User: An exposed strand edge offers backbone hydrogen bonds, but water competes for them, and a binder must also suit the charged and nonpolar side chains nearby. How does a minibinder handle such a site on the ASCH domain-containing protein of Staphylococcus auricularis?

Target: MELQQLIGPTDSVILLSLQEPYFNKILSGEKHYEYRKRFKKHSTKALIYISKTQKQVVGMIQFGQPVIDRVDEIAAIAERDQPGHYDAIKSYLGEAKQGYAIPVEAVYLFELVTLAELKRQDPSFSVPQSYRGIQPSDPIWELVRHLEVKQRVISDDC

Starting binder: QETPAQLAKRLFKEVEAAKGVKADPFRPARVRVYDDRTANVRIPLRGNAGAVLFAFHREGDRWVHVKTELVR

Computed backbone of the complex, before any changes:
Amino acid sequence: MELQQLIGPTDSVILLSLQEPYFNKILSGEKHYEYRKRFKKHSTKALIYISKTQKQVVGMIQFGQPVIDRVDEIAAIAERDQPGHYDAIKSYLGEAKQGYAIPVEAVYLFELVTLAELKRQDPSFSVPQSYRGIQPSDPIWELVRHLEVKQRVISDDC
Amino acid sequence: QETPAQLAKRLFKEVEAAKGVKADPFRPARVRVYDDRTANVRIPLRGNAGAVLFAFHREGDRWVHVKTELVR
Repeated sequence: MELQQLIGPTDSVILLSLQEPYFNKILSGEKHYEYRKRFKKHSTKALIYISKTQKQVVGMIQFGQPVIDRVDEIAAIAERDQPGHYDAIKSYLGEAKQGYAIPVEAVYLFELVTLAELKRQDPSFSVPQSYRGIQPSDPIWELVRHLEVKQRVISDDC
Repeated sequence: QETPAQLAKRLFKEVEAAKGVKADPFRPARVRVYDDRTANVRIPLRGNAGAVLFAFHREGDRWVHVKTELVR
């Protein structure tokens, strides 16, 4: 199964920067939500760039419909998701009017794509500080669309 | 044929009875498929009690339970 088979013609696709420890907890199933000050207000498919350590695109996360609420309500979700994380998430969101708790519905891992490969495909490529949209015309799409999915992690709500 | 998720849910009822634990109502189970023959299912436990991990291996067209662990 290739990456392009997981992406429909109307899907919102982004490139998201995430640090390795947080991604590993998503893979293990210890972490069920991503928390952001700003995000898309609907489900999205996110190509994951592991910042700082690996500096590679490693996979794709299927995000569901975000929960958008007051900071303390988002921190409460974080406490239920990962006990002991209320204060950290509340501090991260700070004085924001709202925060986003973005459920992870699936993760797909494929062959790694290095920063060097990305820049060779698109010399203007830059690592997003948080996330950015990916359009069908984006040059990096030629690099990633045929990557074979090697592993998957899927939430089961039953 | 039962999926890893279906098998894990059935096996989890035995773990509930034996250990007196309950699945977390807010955190979903996670099914990880490593390849066409290896999978696990992680079921979070209520509170800060960790999770139960079921490991499966595919034999022909069937998933076969290999191991149960209590994990963080």

Expert: All structures and binding effects here come from computation, not measurement. The binder's first strand pairs with the target's, joining the backbones of binder A29, V31 and V33 to target D156, I154 and R152. Binder R30 lies among target G29, H32, V104, V153 and S155, hydrogen bonding to S155 and the backbones of target I26 and V104. Each round mutates the parent sequence, meaning the best binder so far.

User: What does F26Y do, in the loop before the first strand?

Expert: It is predicted to destabilize the complex. Phenylalanine rests against target R80, whereas tyrosine hardly reaches it. Binder P28 also loses target S155, and binder R30 its bond to target I26, so the added hydroxyl may disturb the neighboring stretch.

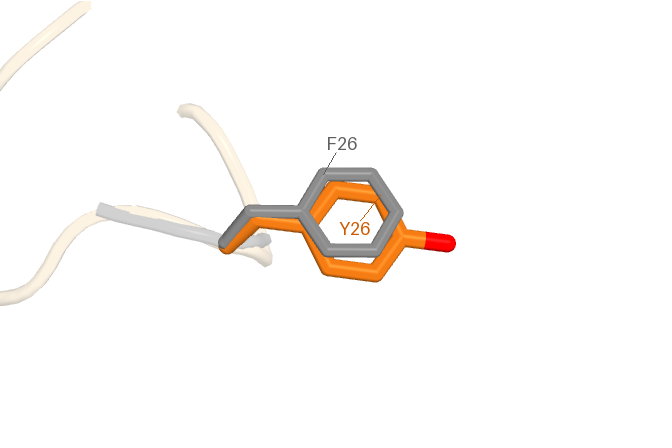
F26Y, with the old binder laid onto the new pose, the old side chain gray and the new orange; target residues, blue in close-ups, are too distant to appear. In every panel, a dashed line is a polar contact in that particular model; some don't hold up in repeat predictions, and the text doesn't count them.

User: And A5V, in the first helix?

Expert: The prediction is a less stable complex. Valine leans on target D156, which alanine only grazes, and binder D35 gains a backbone bond to target K150. A nonpolar group beside a carboxylate may cost more in lost hydration than these contacts return.

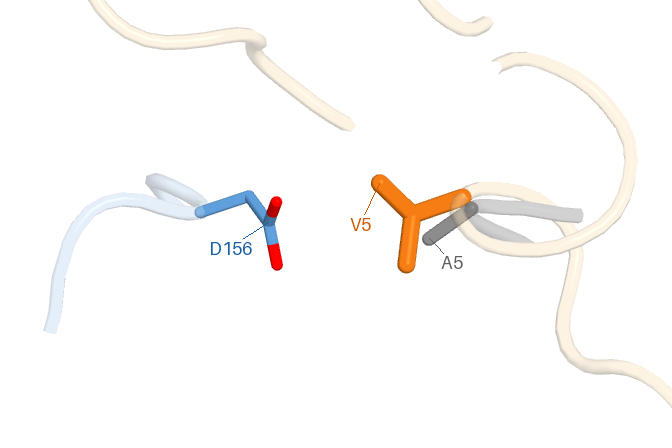
A5V with target D156.

User: What about D35I, in the first strand?

Expert: This mutation is predicted to destabilize the complex greatly. Aspartate has only marginal contact with target K150, and the isoleucine variant cannot be placed reliably. Losing a negative charge near that lysine could matter, but the contacts do not establish a cause.

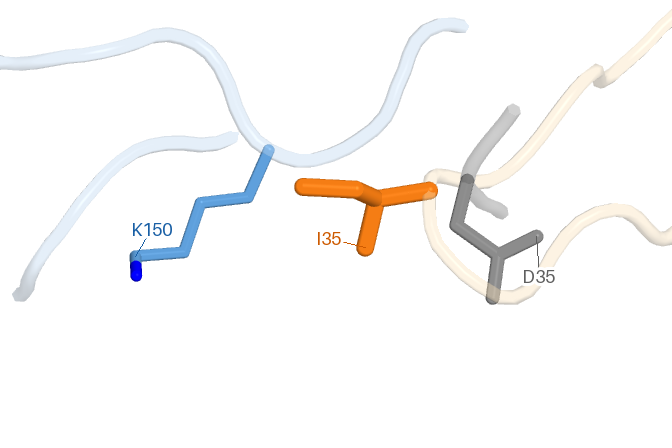
D35I laid onto the earlier design's pose, with target K150.

User: How does the loop mutation R27K fare?

Expert: Predicted stability is essentially unchanged, so the parent sequence stays. Lysine keeps arginine's contacts with target H32 and D81 and adds hydrogen bonds to the backbones of target R80 and D81, while binder R30 loses target H32. Either long, positive side chain seems acceptable.

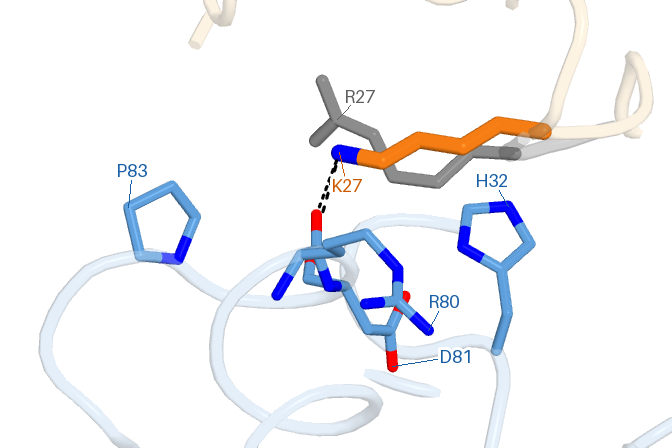
R27K with target H32, R80, D81 and P83.

User: Back in the helix, what does A5K do?

Expert: It is predicted to destabilize the complex strongly. Unlike alanine, lysine forms a salt bridge with target D156, but binder P28 loses target S155 and binder R30 loses its bond to target V104. Since valine also fares poorly, this position may need a small residue.

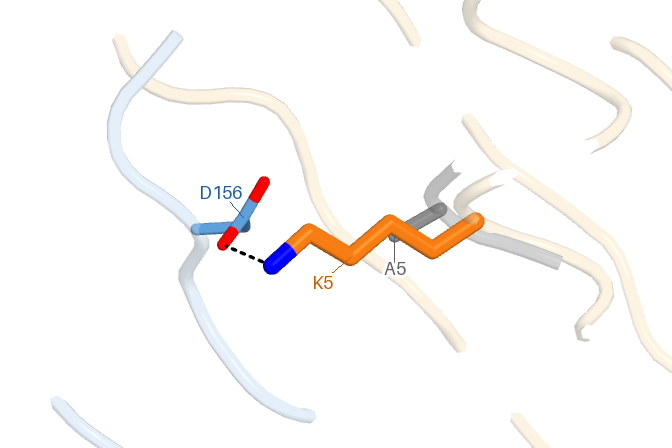
A5K with target D156.

User: What follows from R32Q, in the first strand?

Expert: A large destabilization is predicted. Arginine hydrogen bonds to target Q151 and lies against target V153. Glutamine touches both but makes no such bond, perhaps because its shorter chain cannot position the polar end suitably.

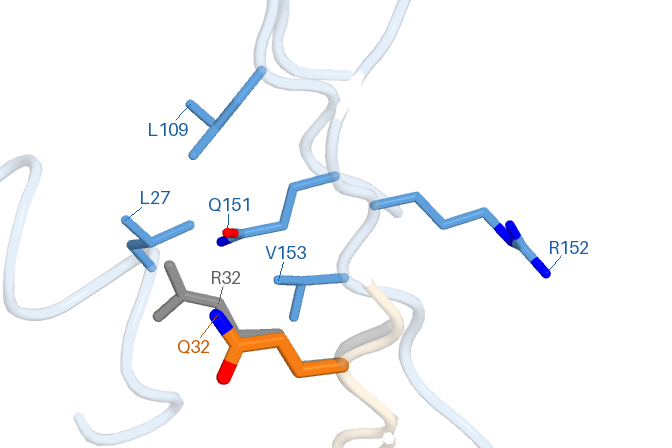
R32Q with target L27, L109, Q151, R152 and V153.

User: And G47F, in the loop after the second strand?

Expert: The complex is predicted to become much less stable. Glycine just brushes target P83, and with phenylalanine no dependable arrangement emerges. The loop may need glycine's flexibility or small size, though that is conjecture.

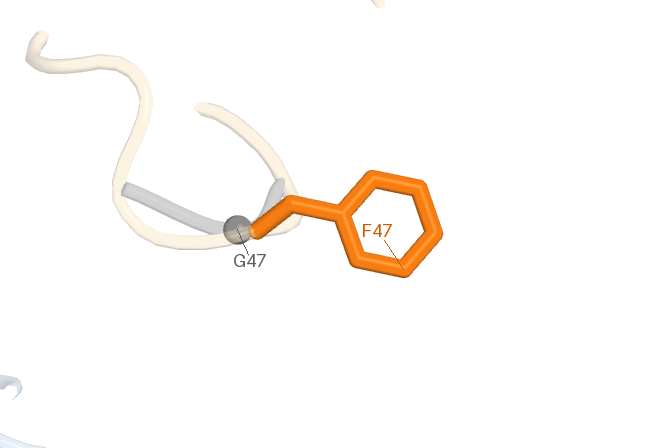
G47F laid onto the earlier design's pose, with no target residue near enough to draw.

User: What about R72F, at the binder's C-terminus?

Expert: This is predicted to destabilize the complex severely. Arginine sits at the fringe of target E30, while the variant's placement is uncertain. A positive charge may suit that acidic neighbor, but so faint a contact explains little.

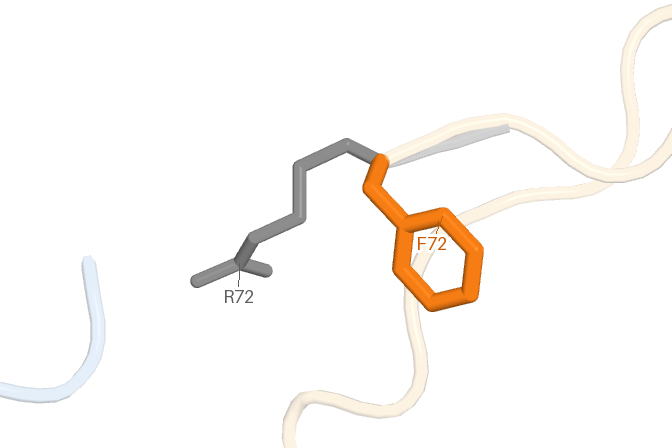
R72F laid onto the earlier design's pose, with no target residue within drawing range.

User: How does A29Y fare, in the first strand?

Expert: Strong destabilization is predicted. Tyrosine keeps the backbone bond to target D156 and adds contact with target C158, while binder K9 and R30 gain bonds to the backbones of target D157 and K31, respectively. However, R30 loses contact with target H32 and S155 and its bond to target V104. The bulky ring may unseat its neighbor.

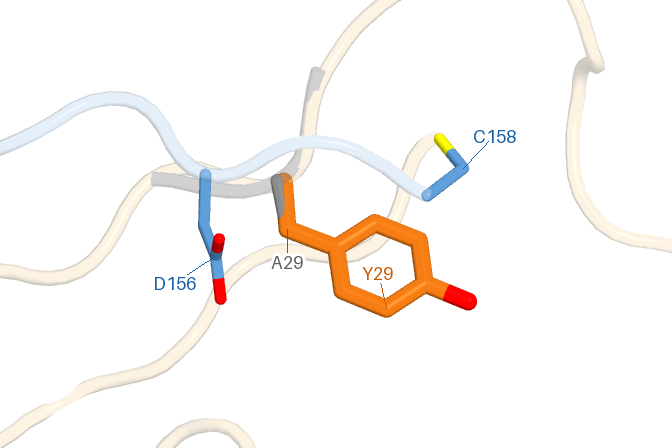
A29Y with target D156 and C158.

User: What does P44H do, in the second strand?

Expert: It is predicted to destabilize the complex substantially. Histidine settles against target H32, which proline scarcely meets, and bonds to the backbone of target G29. Binder R42 loses its own bond to that glycine and its contact with target E30, suggesting that histidine displaces a more useful partner.

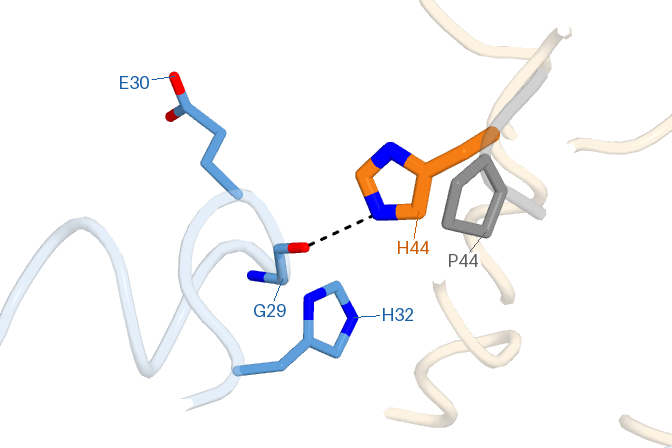
P44H with target G29, E30 and H32.

User: And R30K, in the first strand?

Expert: Predicted stability falls sharply. Lysine keeps target H32 but gives up arginine's other contacts for a salt bridge with target D157. The binder shifts, its A5 and A29 meeting target C158 while its R27 and P28 lose interactions with target H32. Positive charge alone appears insufficient here.

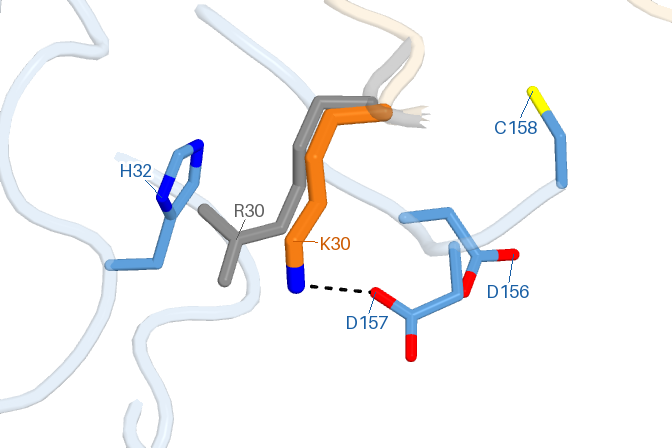
R30K, with the old binder laid onto the new pose, beside target H32, D156, D157 and C158.

User: What about the adjacent V31T?

Expert: V31T is predicted to stabilize the complex, and it enters the parent sequence. Threonine keeps valine's backbone bond to target I154, while binder R30 gains a bond to the backbone of target K31 and loses contact with target G29. Threonine retains the branched shape that favors strands, and its hydroxyl may suit the polar surroundings, though it makes no new target contact itself.

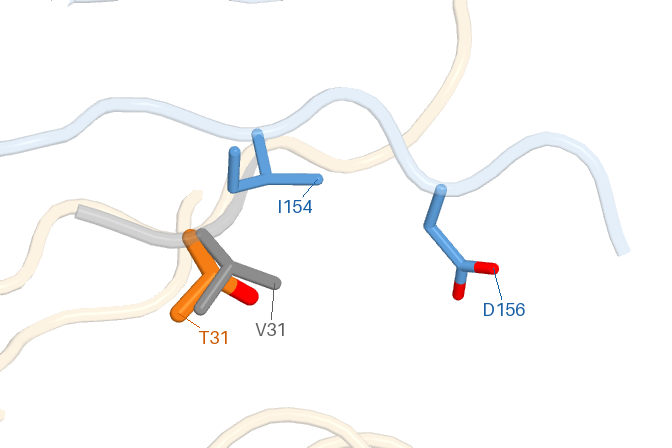
V31T with target I154 and D156.

User: How does Y34L fare, farther along that strand?

Expert: The complex is predicted to be about as stable as before, so tyrosine stays. Both residues only skim target K150 and Q151, which may explain the tolerance. Binder R30 regains target G29 without evident benefit.

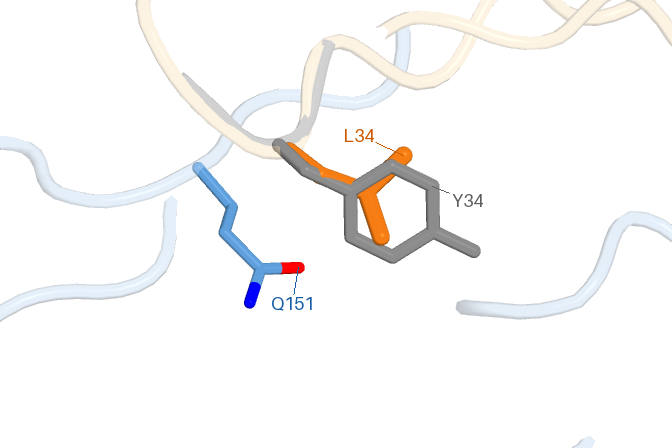
Y34L with target Q151.

User: And A29G, in the same strand?

Expert: This round is predicted to be neutral, and alanine is retained. The bond to target D156 uses the backbone, so it survives removal of the methyl group. Alongside the tyrosine result, this suggests that smallness is what counts.

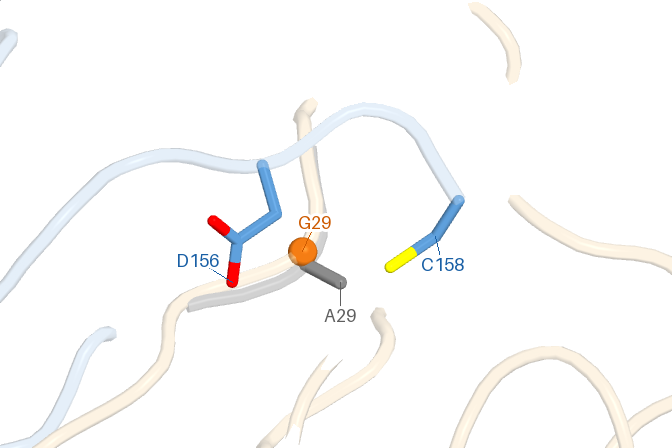
A29G with target D156 and C158.

User: What does the loop mutation N48Q do?

Expert: It leaves predicted stability about level and is not carried forward. Asparagine rests on target P83, whereas the longer glutamine finds no lasting partner, so that contact probably contributes little.

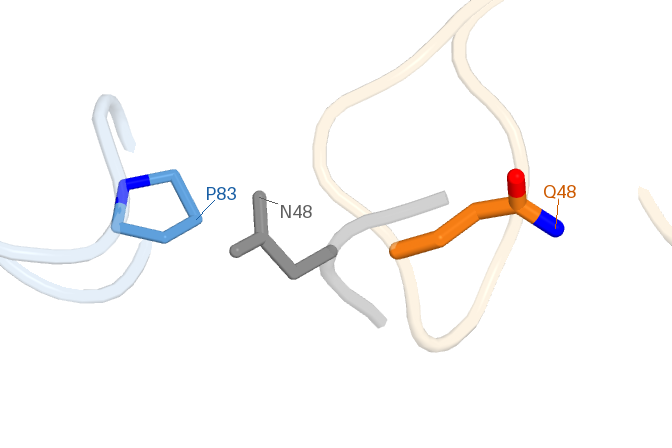
N48Q with target P83.

User: What about R30W, in the first strand?

Expert: It is predicted to stabilize the complex, and joins V31T in the parent sequence. Tryptophan keeps the hydrogen bond to the backbone of target I26 and the contacts with target H32, V104, V153 and S155, adding target G29. Arginine's bonds to target K31, V104 and S155 disappear. The rigid indole plausibly covers this partly nonpolar patch better while still offering an NH donor.

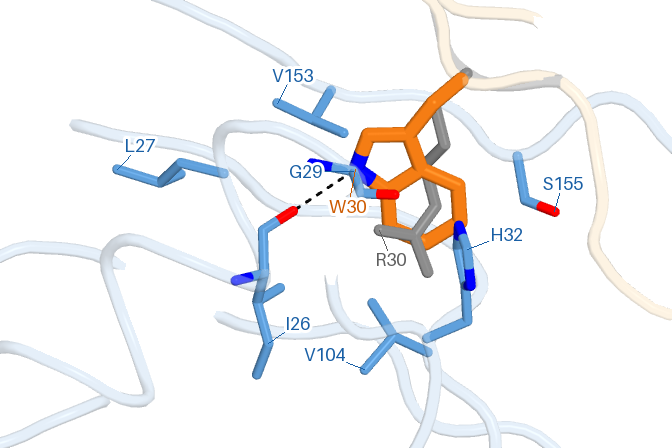
R30W with target I26, L27, G29, H32, V104, V153 and S155.

User: And W30F, at the same position?

Expert: Phenylalanine is predicted to destabilize the complex greatly, so tryptophan remains. The smaller ring touches the same patch but cannot donate a hydrogen bond to target I26. Binder F26 also loses the contacts it now has with target Y33 and D81, although binder Y34 gains target Q151. Arginine and tryptophan make the I26 bond while lysine and phenylalanine do not, which suggests that it matters.

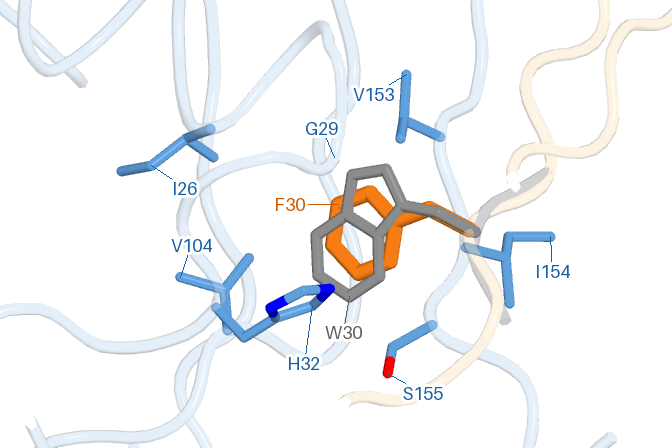
W30F with target I26, G29, H32, V104, V153, I154 and S155.

User: What does the loop mutation F26Y do in this parent sequence?

Expert: No appreciable change in stability is predicted, and phenylalanine stays. It contacts target Y33, R80 and D81, while tyrosine keeps only R80. In the starting binder, tyrosine nearly loses even that contact, which may be why the same mutation is unfavorable there.

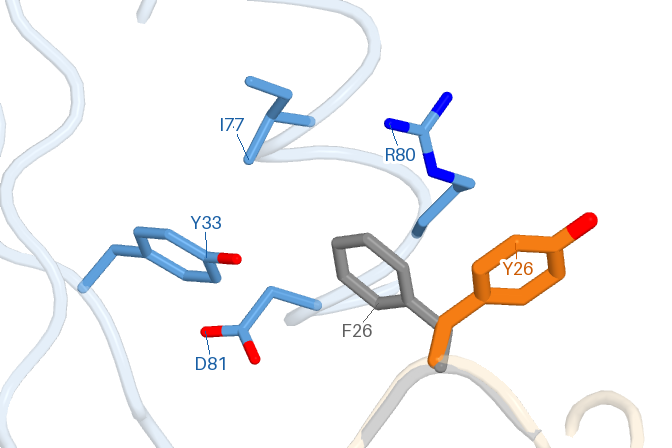
F26Y with target Y33, I77, R80 and D81.

User: Which design comes out best overall?

Expert: The R30W/V31T binder, whose complex is confidently modelled and predicted to be far more stable than the starting one.

Final binder: QETPAQLAKRLFKEVEAAKGVKADPFRPAWTRVYDDRTANVRIPLRGNAGAVLFAFHREGDRWVHVKTELVR

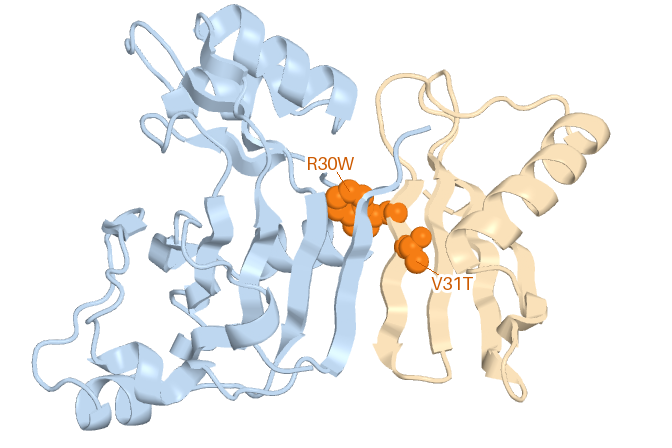
The whole final complex, with the target pale blue, the binder pale orange and the R30W/V31T side chains as orange spheres.

User: So what does this target want from a binder?

Expert: The predictions favor a strand whose positions 29, 31 and 33 pair with the backbones of target D156, I154 and R152, with a small residue at 29 and threonine over valine at 31. Binder position 30 does best with tryptophan, which combines a broad ring with a donor for the backbone of target I26. At 32, arginine is favored, reaching target Q151.

Around that strand, the favored binder sets F26 against target Y33, R80 and D81, a long positive side chain at 27 beside target H32 and D81, and R42 against target G29 and E30. Binder positions 34 and 48 tolerate the substitutions tried.

The predictions argue against enlarging binder A5 or A29, putting lysine or phenylalanine at 30 or histidine at 44, and replacing D35, G47 or R72 with bulky nonpolar residues. An added contact, even a salt bridge, tends to be a poor trade when it disturbs those of binder positions 30 or 42.